# Substitutions in a minibinder against a bacterial phasin domain-containing protein

The target was a phasin domain-containing protein from bacteria.

Target sequence: MKDWTSSRERYLREPVSNRLGELAANLARIKSFSRNDLNCDAVASLIEESKFFIEWTAMDAGIDRAAELVEMQVQLARWQLSWKSISADYSQRMKVAEQAKAWSDIVLEMSGLLSEPVPRHSRG

Starting binder sequence: MKTKEEEAQEAIRELREILKKNAEIKEILKPAFNIIRLFFSEEGAYDKAKELVDSILEIIKENLK

In silico complex, binder last:
């Protein structure tokens, strides 16, 4: 059984924006790694880690965003339960990959990281 | 033709596999349950929490077949 205690402590030291950025990066990696069926175990790990990132961050993102994140979390659990079957089927694996990338874009938007570095009129 | 003892042993093995699958289902869904429980105590989030529980029940049904 993997002990997530150290990962949780490290993750929670980051501000919510960075935590959401890490989640978005993991979701994008699900798509990237899914192109090669030899990465089945690596993608399963990313799916599991993403469920925990959501558990550790969702309630800090505000209730509307938390609801959207938990919808993703439920679907990640669904994928985890069937991942060996899904990953062996190219069509199903790529549907998961595309959904994960779409979620990555949504989570990155939630994070605000894309809009922070250029405060042109102080209202960014 | 199988004996009753052999049929019982097969049934017990099949039941053990079903229960093992259920334990995996519980562990994999636990992070989502931890958050969804909090929604039931948040004002205005009850309908969403109920919707999420229904989704989880569908996942359980899919994995018990």
């Amino acid at each position: 059984m993997k002990d997530w205690t150290s990962s949780r402590e490290r993750y929670l030291r980051e501000p919510v924006s960075n935590r959401l950025g890490e989640l978005a990066a993991n979701l994008a990696r699900i798509k990237s790694f899914s192109r090669n069926d030899l990465n089945c175990d690596a993608v399963a790990s990313l799916i599991e880690e993403s469920k925990f990132f959501i558990e550790w961050t969702a309630m800090d993102a505000g209730i509307d965003r938390a609801a959207e994140l938990v919808e993703m979390q439920v679907q990640l659990a669904r994928w985890q339960l069937s991942w060996k079957s899904i990953s062996a089927d190219y069509s199903q694996r790529m549907k998961v990959a595309e959904q994960a990338k779409a979620w990555s874009d949504i989570v990155l938007e939630m994070s605000g990281l894309l809009s922070e570095p250029v405060p042109r009129h102080s209202r960014g | 033709m199988k004996t009753k003892e052999e049929e019982a042993q097969e049934a017990i093995r099949e039941l053990r596999e079903i229960l093992k699958k259920n334990a995996e289902i519980k562990e994999i869904l636990k992070p989502a349950f931890n958050i969804i429980r909090l929604f039931f105590s948040e004002e205005g989030a009850y309908d969403k929490a109920k919707e999420l529980v229904d989704s989880i029940l569908e996942i359980i049904k899919e994995n018990l077949k």

Every structure and binding outcome described here was predicted by computation, and none was measured.

1. The first candidate carried I28V in helix 2, where Ile28 lay against the target's Ala77, Gln80 and Leu81 and made a backbone hydrogen bond to its Lys51. Predicted affinity increased, and this became the running best. Valine kept all these contacts, so they did not explain the gain, although the shorter branched side chain may have fitted more easily.

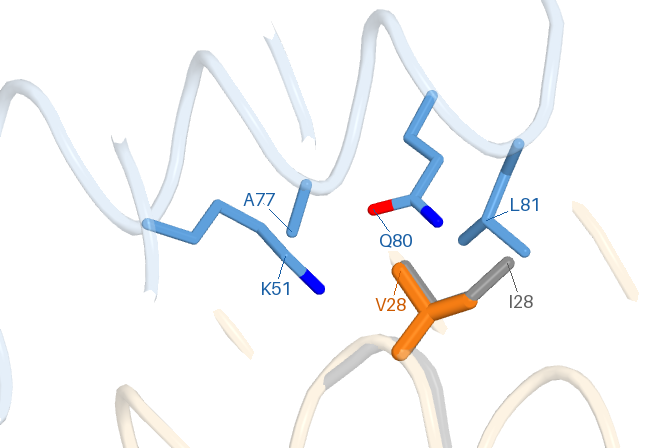
I28V, with the old side chain in gray, the new one in orange, and target Lys51, Ala77, Gln80 and Leu81 in blue. Throughout, dashed lines are the polar contacts of just the one model drawn; the text follows the consensus of the predictions, so the two can differ.

2. N34S shortened a helix 2 asparagine that both touched and hydrogen-bonded to target Glu55. The candidate was predicted to bind far worse and was set aside. Serine preserved the hydrogen bond but lost the packing, which suggested that the bond alone was not enough.

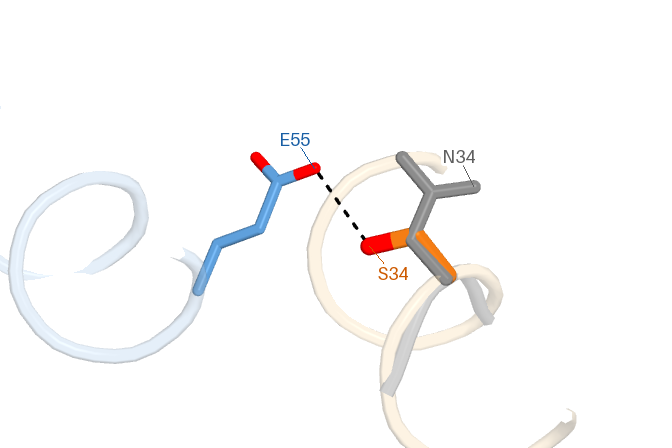
N34S beside target Glu55.

3. P31E replaced a helix 2 proline that rested on target Phe52 and Glu55 and bonded through its backbone to target Gln73. The substitution was computed to be strongly unfavorable and was not kept. Glutamate formed a salt bridge with target Lys51, but the backbone bond disappeared, the binder shifted, and its Glu42 and Ala45 lost their target contacts. Repulsion from the nearby Glu55 probably added to the cost.

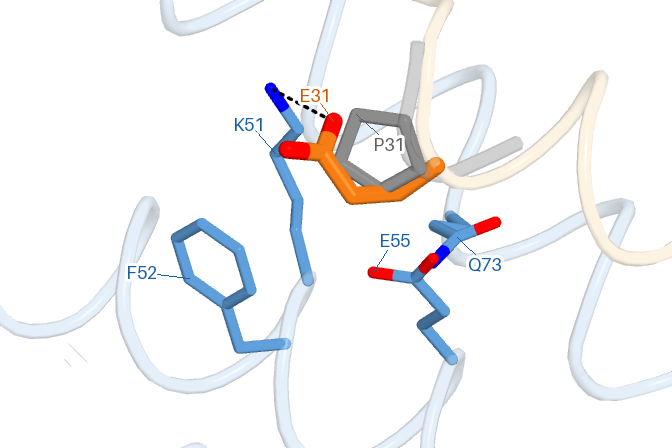
P31E among target Lys51, Phe52, Glu55 and Gln73.

4. A23P altered a helix 2 alanine that had no consistent contact with the target. This candidate came out ahead in the prediction and became the running best. The proline also stayed clear of the target, while binder Leu29 gained contact with target Ala77 and binder Ala45 left target Ile63. Any benefit was presumably indirect, perhaps through the positioning of helix 2.

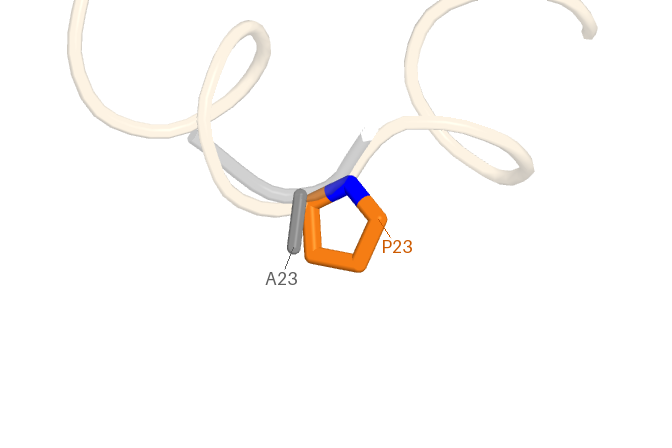
A23P, with no target residue near enough to be drawn.

5. V28M put methionine in place of the valine that touched target Ala77, Gln80 and Leu81. By the model, the candidate was much less likely to bind, so valine stayed. Methionine retained the backbone bond to target Lys51 but lost Ala77, suggesting that a long, flexible chain suited this patch less well than a compact, branched one.

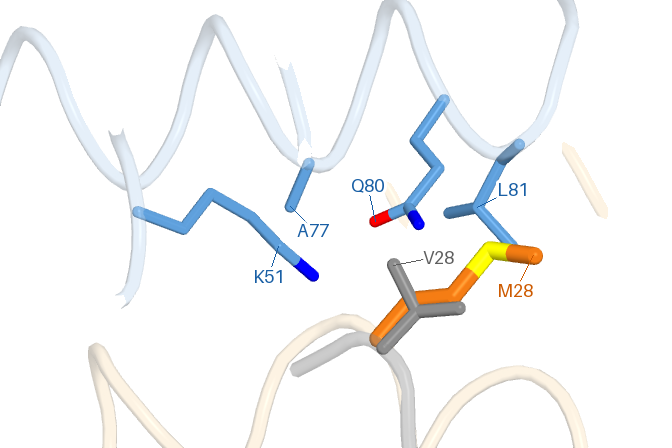
V28M with target Lys51, Ala77, Gln80 and Leu81.

6. I35G removed a helix 2 side chain that lay against target Glu55, Met59 and Val70. Predicted affinity was essentially unchanged, and the running best kept isoleucine. Glycine only grazed target Val70 and Gln73, but binder Pro31, Ala32 and Asn34 gained packing against target Lys51, Val74 and Glu55, respectively. These neighbors may have made up for the missing side chain.

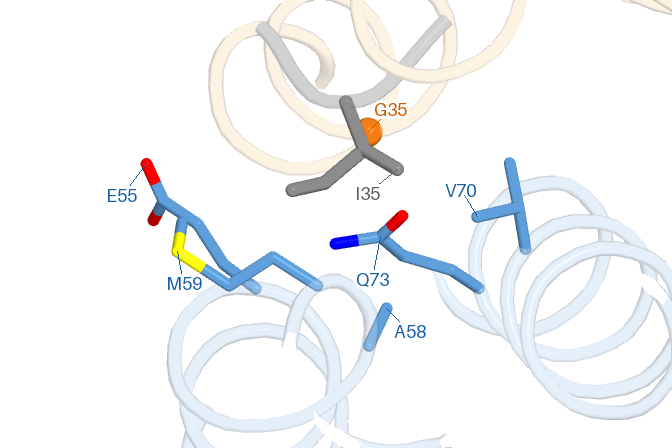
I35G with target Glu55, Ala58, Met59, Val70 and Gln73.

7. E51K reversed the charge of binder Glu51 in helix 3, which had no stable contact but had lain near target Glu71 in the starting design. The candidate was predicted to bind better and became the running best. The new lysine formed a salt bridge with Glu71, binder Lys48 switched its own bridge from Glu71 to target Asp64, and binder Ala45 regained target Ile63. Giving each of the two acidic residues a positive partner was the likely advantage.

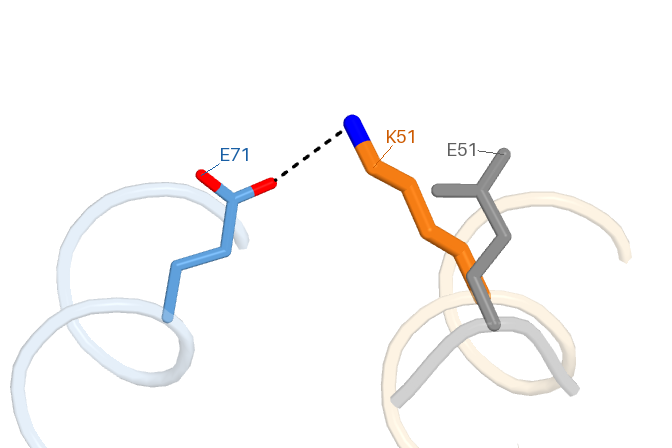
E51K opposite target Glu71.

8. A45Y enlarged the helix 3 alanine that touched target Ile63. Predicted affinity decreased, and the substitution was dropped. Tyrosine kept that contact and hydrogen-bonded to target Asp64, but binder Lys48 and Lys51 both lost their salt bridges. The ring probably disturbed charge pairs worth more than the new bond and the packing gained elsewhere.

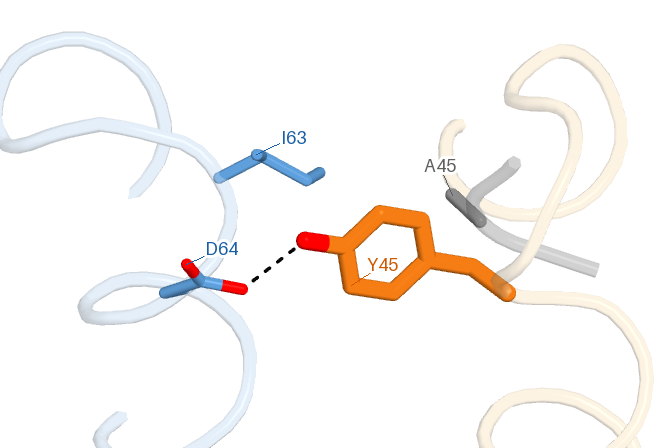
A45Y beside target Ile63 and Asp64.

9. P31S exchanged the proline that met target Phe52, Glu55 and Gln73 for a small polar residue. It came out far behind in the prediction and was not carried forward. Serine hydrogen-bonded to Glu55 and Gln73, yet lacked proline's contact with Phe52 and its backbone bond to Gln73. The new polar interactions apparently could not replace these.

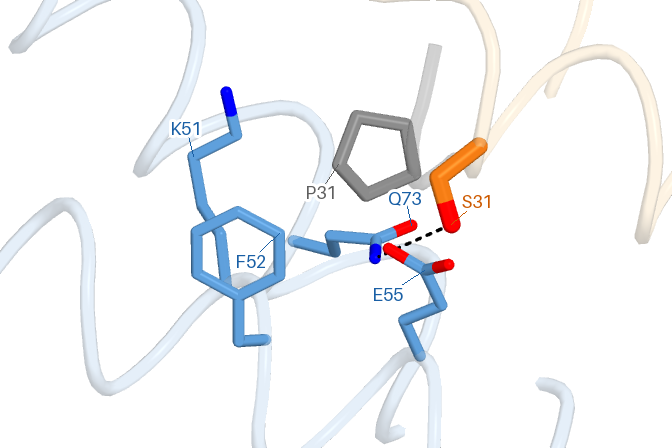
P31S with target Lys51, Phe52, Glu55 and Gln73.

10. P31F placed an aromatic ring at the same site, where proline touched target Phe52 and Glu55 and bonded to Gln73. The candidate was predicted to bind much worse, leaving the running best unchanged. Phenylalanine lay against Glu55 and Gln73 without the Phe52 contact or the backbone bond, and binder Asn34 lost its hydrogen bond to Glu55. The ring was probably too bulky to sit as proline had.

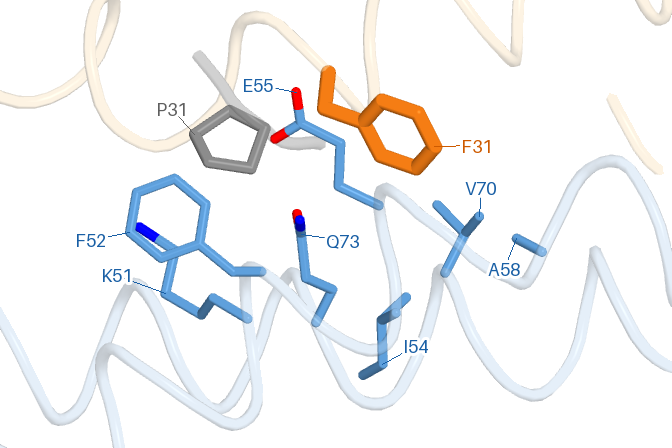
P31F among target residues including Phe52, Glu55 and Gln73.

11. P31E was tried again, now on a binder carrying I28V/A23P/E51K, whose proline still met target Phe52, Glu55 and Gln73. Predicted affinity again decreased sharply, and proline was retained. Glutamate touched Phe52 and paired with target Lys51, but sat close to the like charge of Glu55 and lacked the backbone bond to Gln73. Binder Ala32 gained such a bond, apparently without making up the loss.

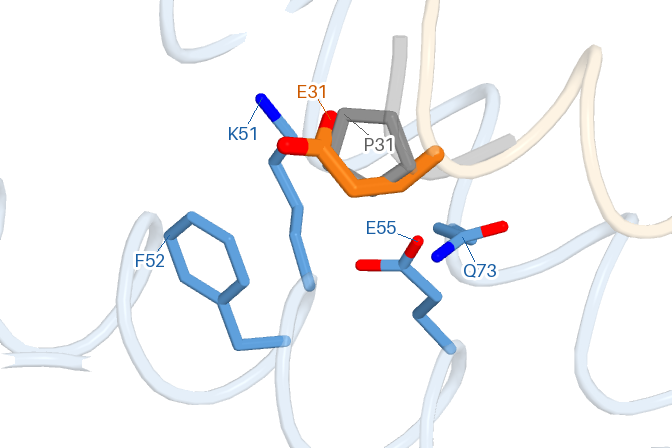
P31E in the later background, with target Lys51, Phe52, Glu55 and Gln73.

12. N34H replaced the asparagine whose only contact in the running best was a hydrogen bond to target Glu55. The change was computed to be unfavorable and was discarded. Histidine also bonded to Glu55, and binder Ile25 gained contact with target Leu81, so the contacts offered no explanation for the decline.

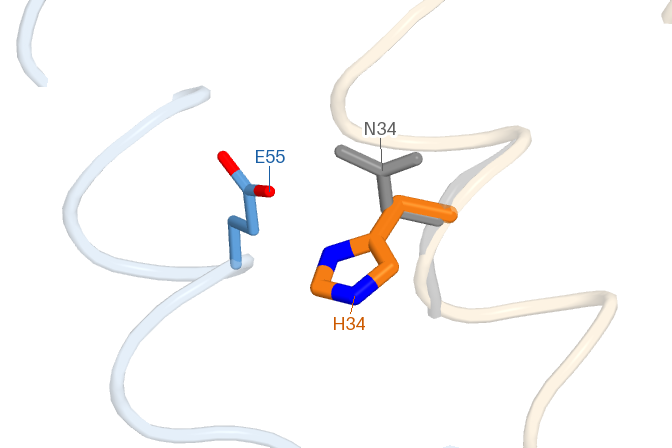
N34H next to target Glu55.

13. N34Q lengthened the same hydrogen-bonding partner of target Glu55 by one methylene group. By the model, this candidate was far less likely to bind, and asparagine stayed. Glutamine made only a glancing contact with Glu55 and no hydrogen bond. Because the amide group was the same, the extra length had probably moved it out of position.

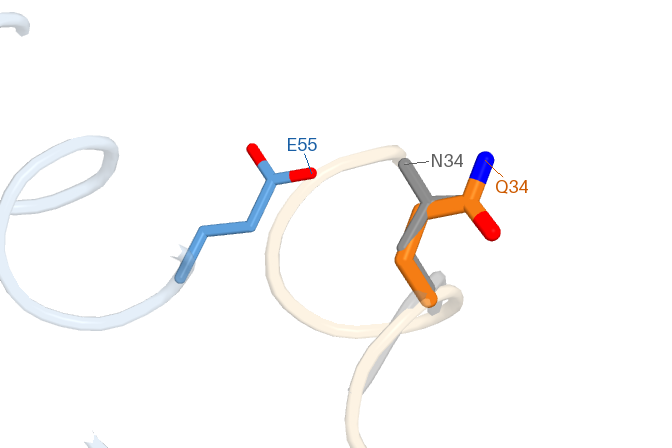
N34Q next to target Glu55.

14. I35Y introduced a large aromatic residue where isoleucine touched target Glu55, Met59 and Val70. Predicted affinity decreased greatly, and the candidate was set aside. Tyrosine bonded to the backbone of Glu55 and lay against target Ala58, Met59 and Val70, but binder Pro31 lost its hold on target Phe52 and Gln73. Since glycine had been tolerated, excess bulk that dislodged a neighbor seemed the likeliest cause.

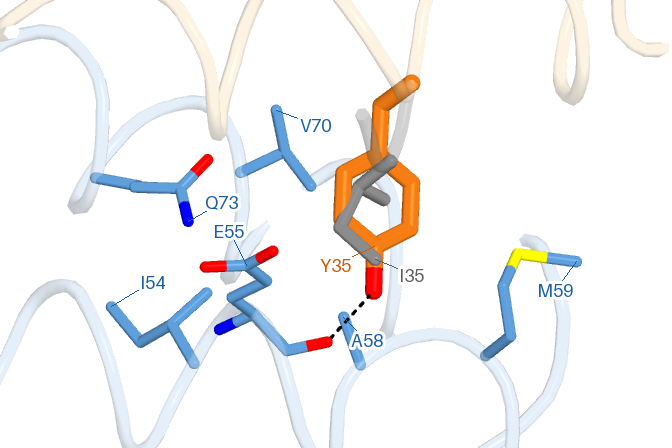
I35Y with target Ile54, Glu55, Ala58, Met59, Val70 and Gln73.

15. P31N substituted a short amide for the proline that rested on target Phe52 and Glu55 and bonded to Gln73. The candidate came out about level in the prediction, so the running best stood. Asparagine kept these interactions and added hydrogen bonds to target Lys51 and Glu55. Unlike glutamate, serine and phenylalanine, it preserved both the Phe52 contact and this position's backbone bond to Gln73, which may explain why it was tolerated.

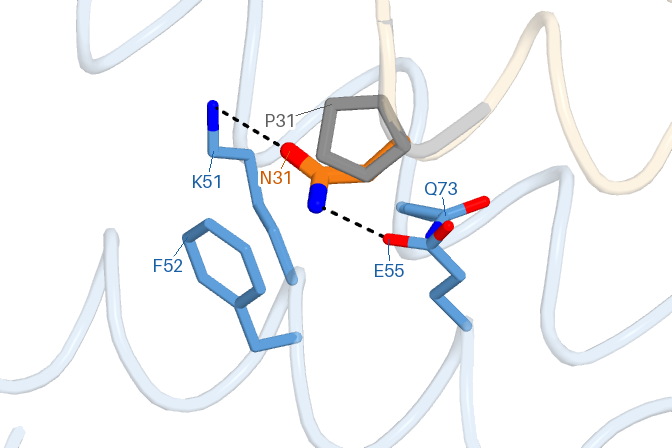
P31N with target Lys51, Phe52, Glu55 and Gln73.

16. L38F enlarged a helix 2 leucine that touched target Met59. The candidate was predicted to bind worse and was not kept. Phenylalanine additionally reached target Ile63 and Ala66, but binder Leu29, Pro31 and Ile35 lost their interactions with target Ala77, Gln73 and Met59, respectively. The local gain may have come at the expense of fit along the rest of the helix.

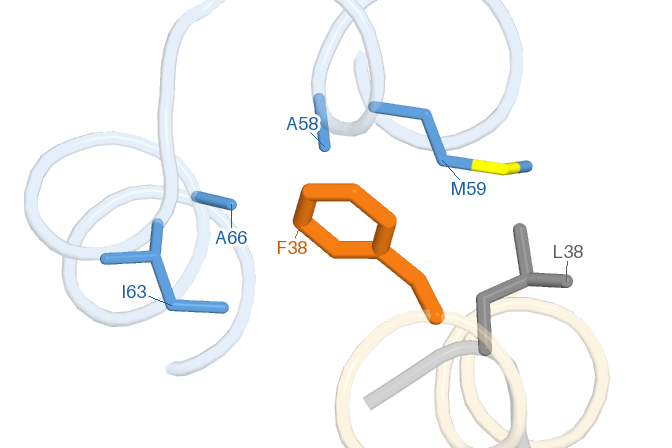
L38F with target Ala58, Met59, Ile63 and Ala66.

The best design overall was candidate 7, which carried A23P/I28V/E51K. It was predicted to bind far better than the starting design, and its interface was modelled with confidence.

Final binder sequence: MKTKEEEAQEAIRELREILKKNPEIKEVLKPAFNIIRLFFSEEGAYDKAKKLVDSILEIIKENLK

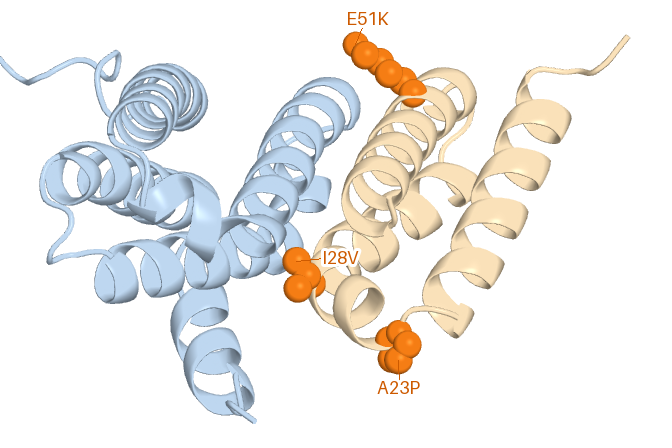
The final complex, with the target in pale blue, the binder in pale orange and the side chains of A23P/I28V/E51K as orange spheres.

Taken together, the predictions favored a binder that laid two helices on a largely nonpolar target surface. In helix 2, Val28 covered target Ala77, Gln80 and Leu81, while Ile35, Leu38 and Phe39 covered the region around target Met59. In helix 3, Leu52, Ile56 and Ile59 followed target Val70, Val74 and Arg78, although these three positions, like Phe39, were never varied. Positive charge was favored opposite the target's acidic residues, with binder Lys48 and Lys51 pairing with target Asp64 and Glu71.

The model also preferred a compact, branched side chain at binder position 28, asparagine at 34 facing target Glu55, and proline at 23, outside the contact surface. Position 31 did best with proline or asparagine, both of which touched target Phe52 and kept a backbone bond to target Gln73. Position 35 tolerated the loss of its side chain. The changes to avoid, by these predictions, were acidic residues near target Glu55 or Glu71, methionine at 28, serine at 31, any tested replacement at 34, and aromatic rings at 31, 35, 38 or 45, where new local contacts came with losses elsewhere in the interface.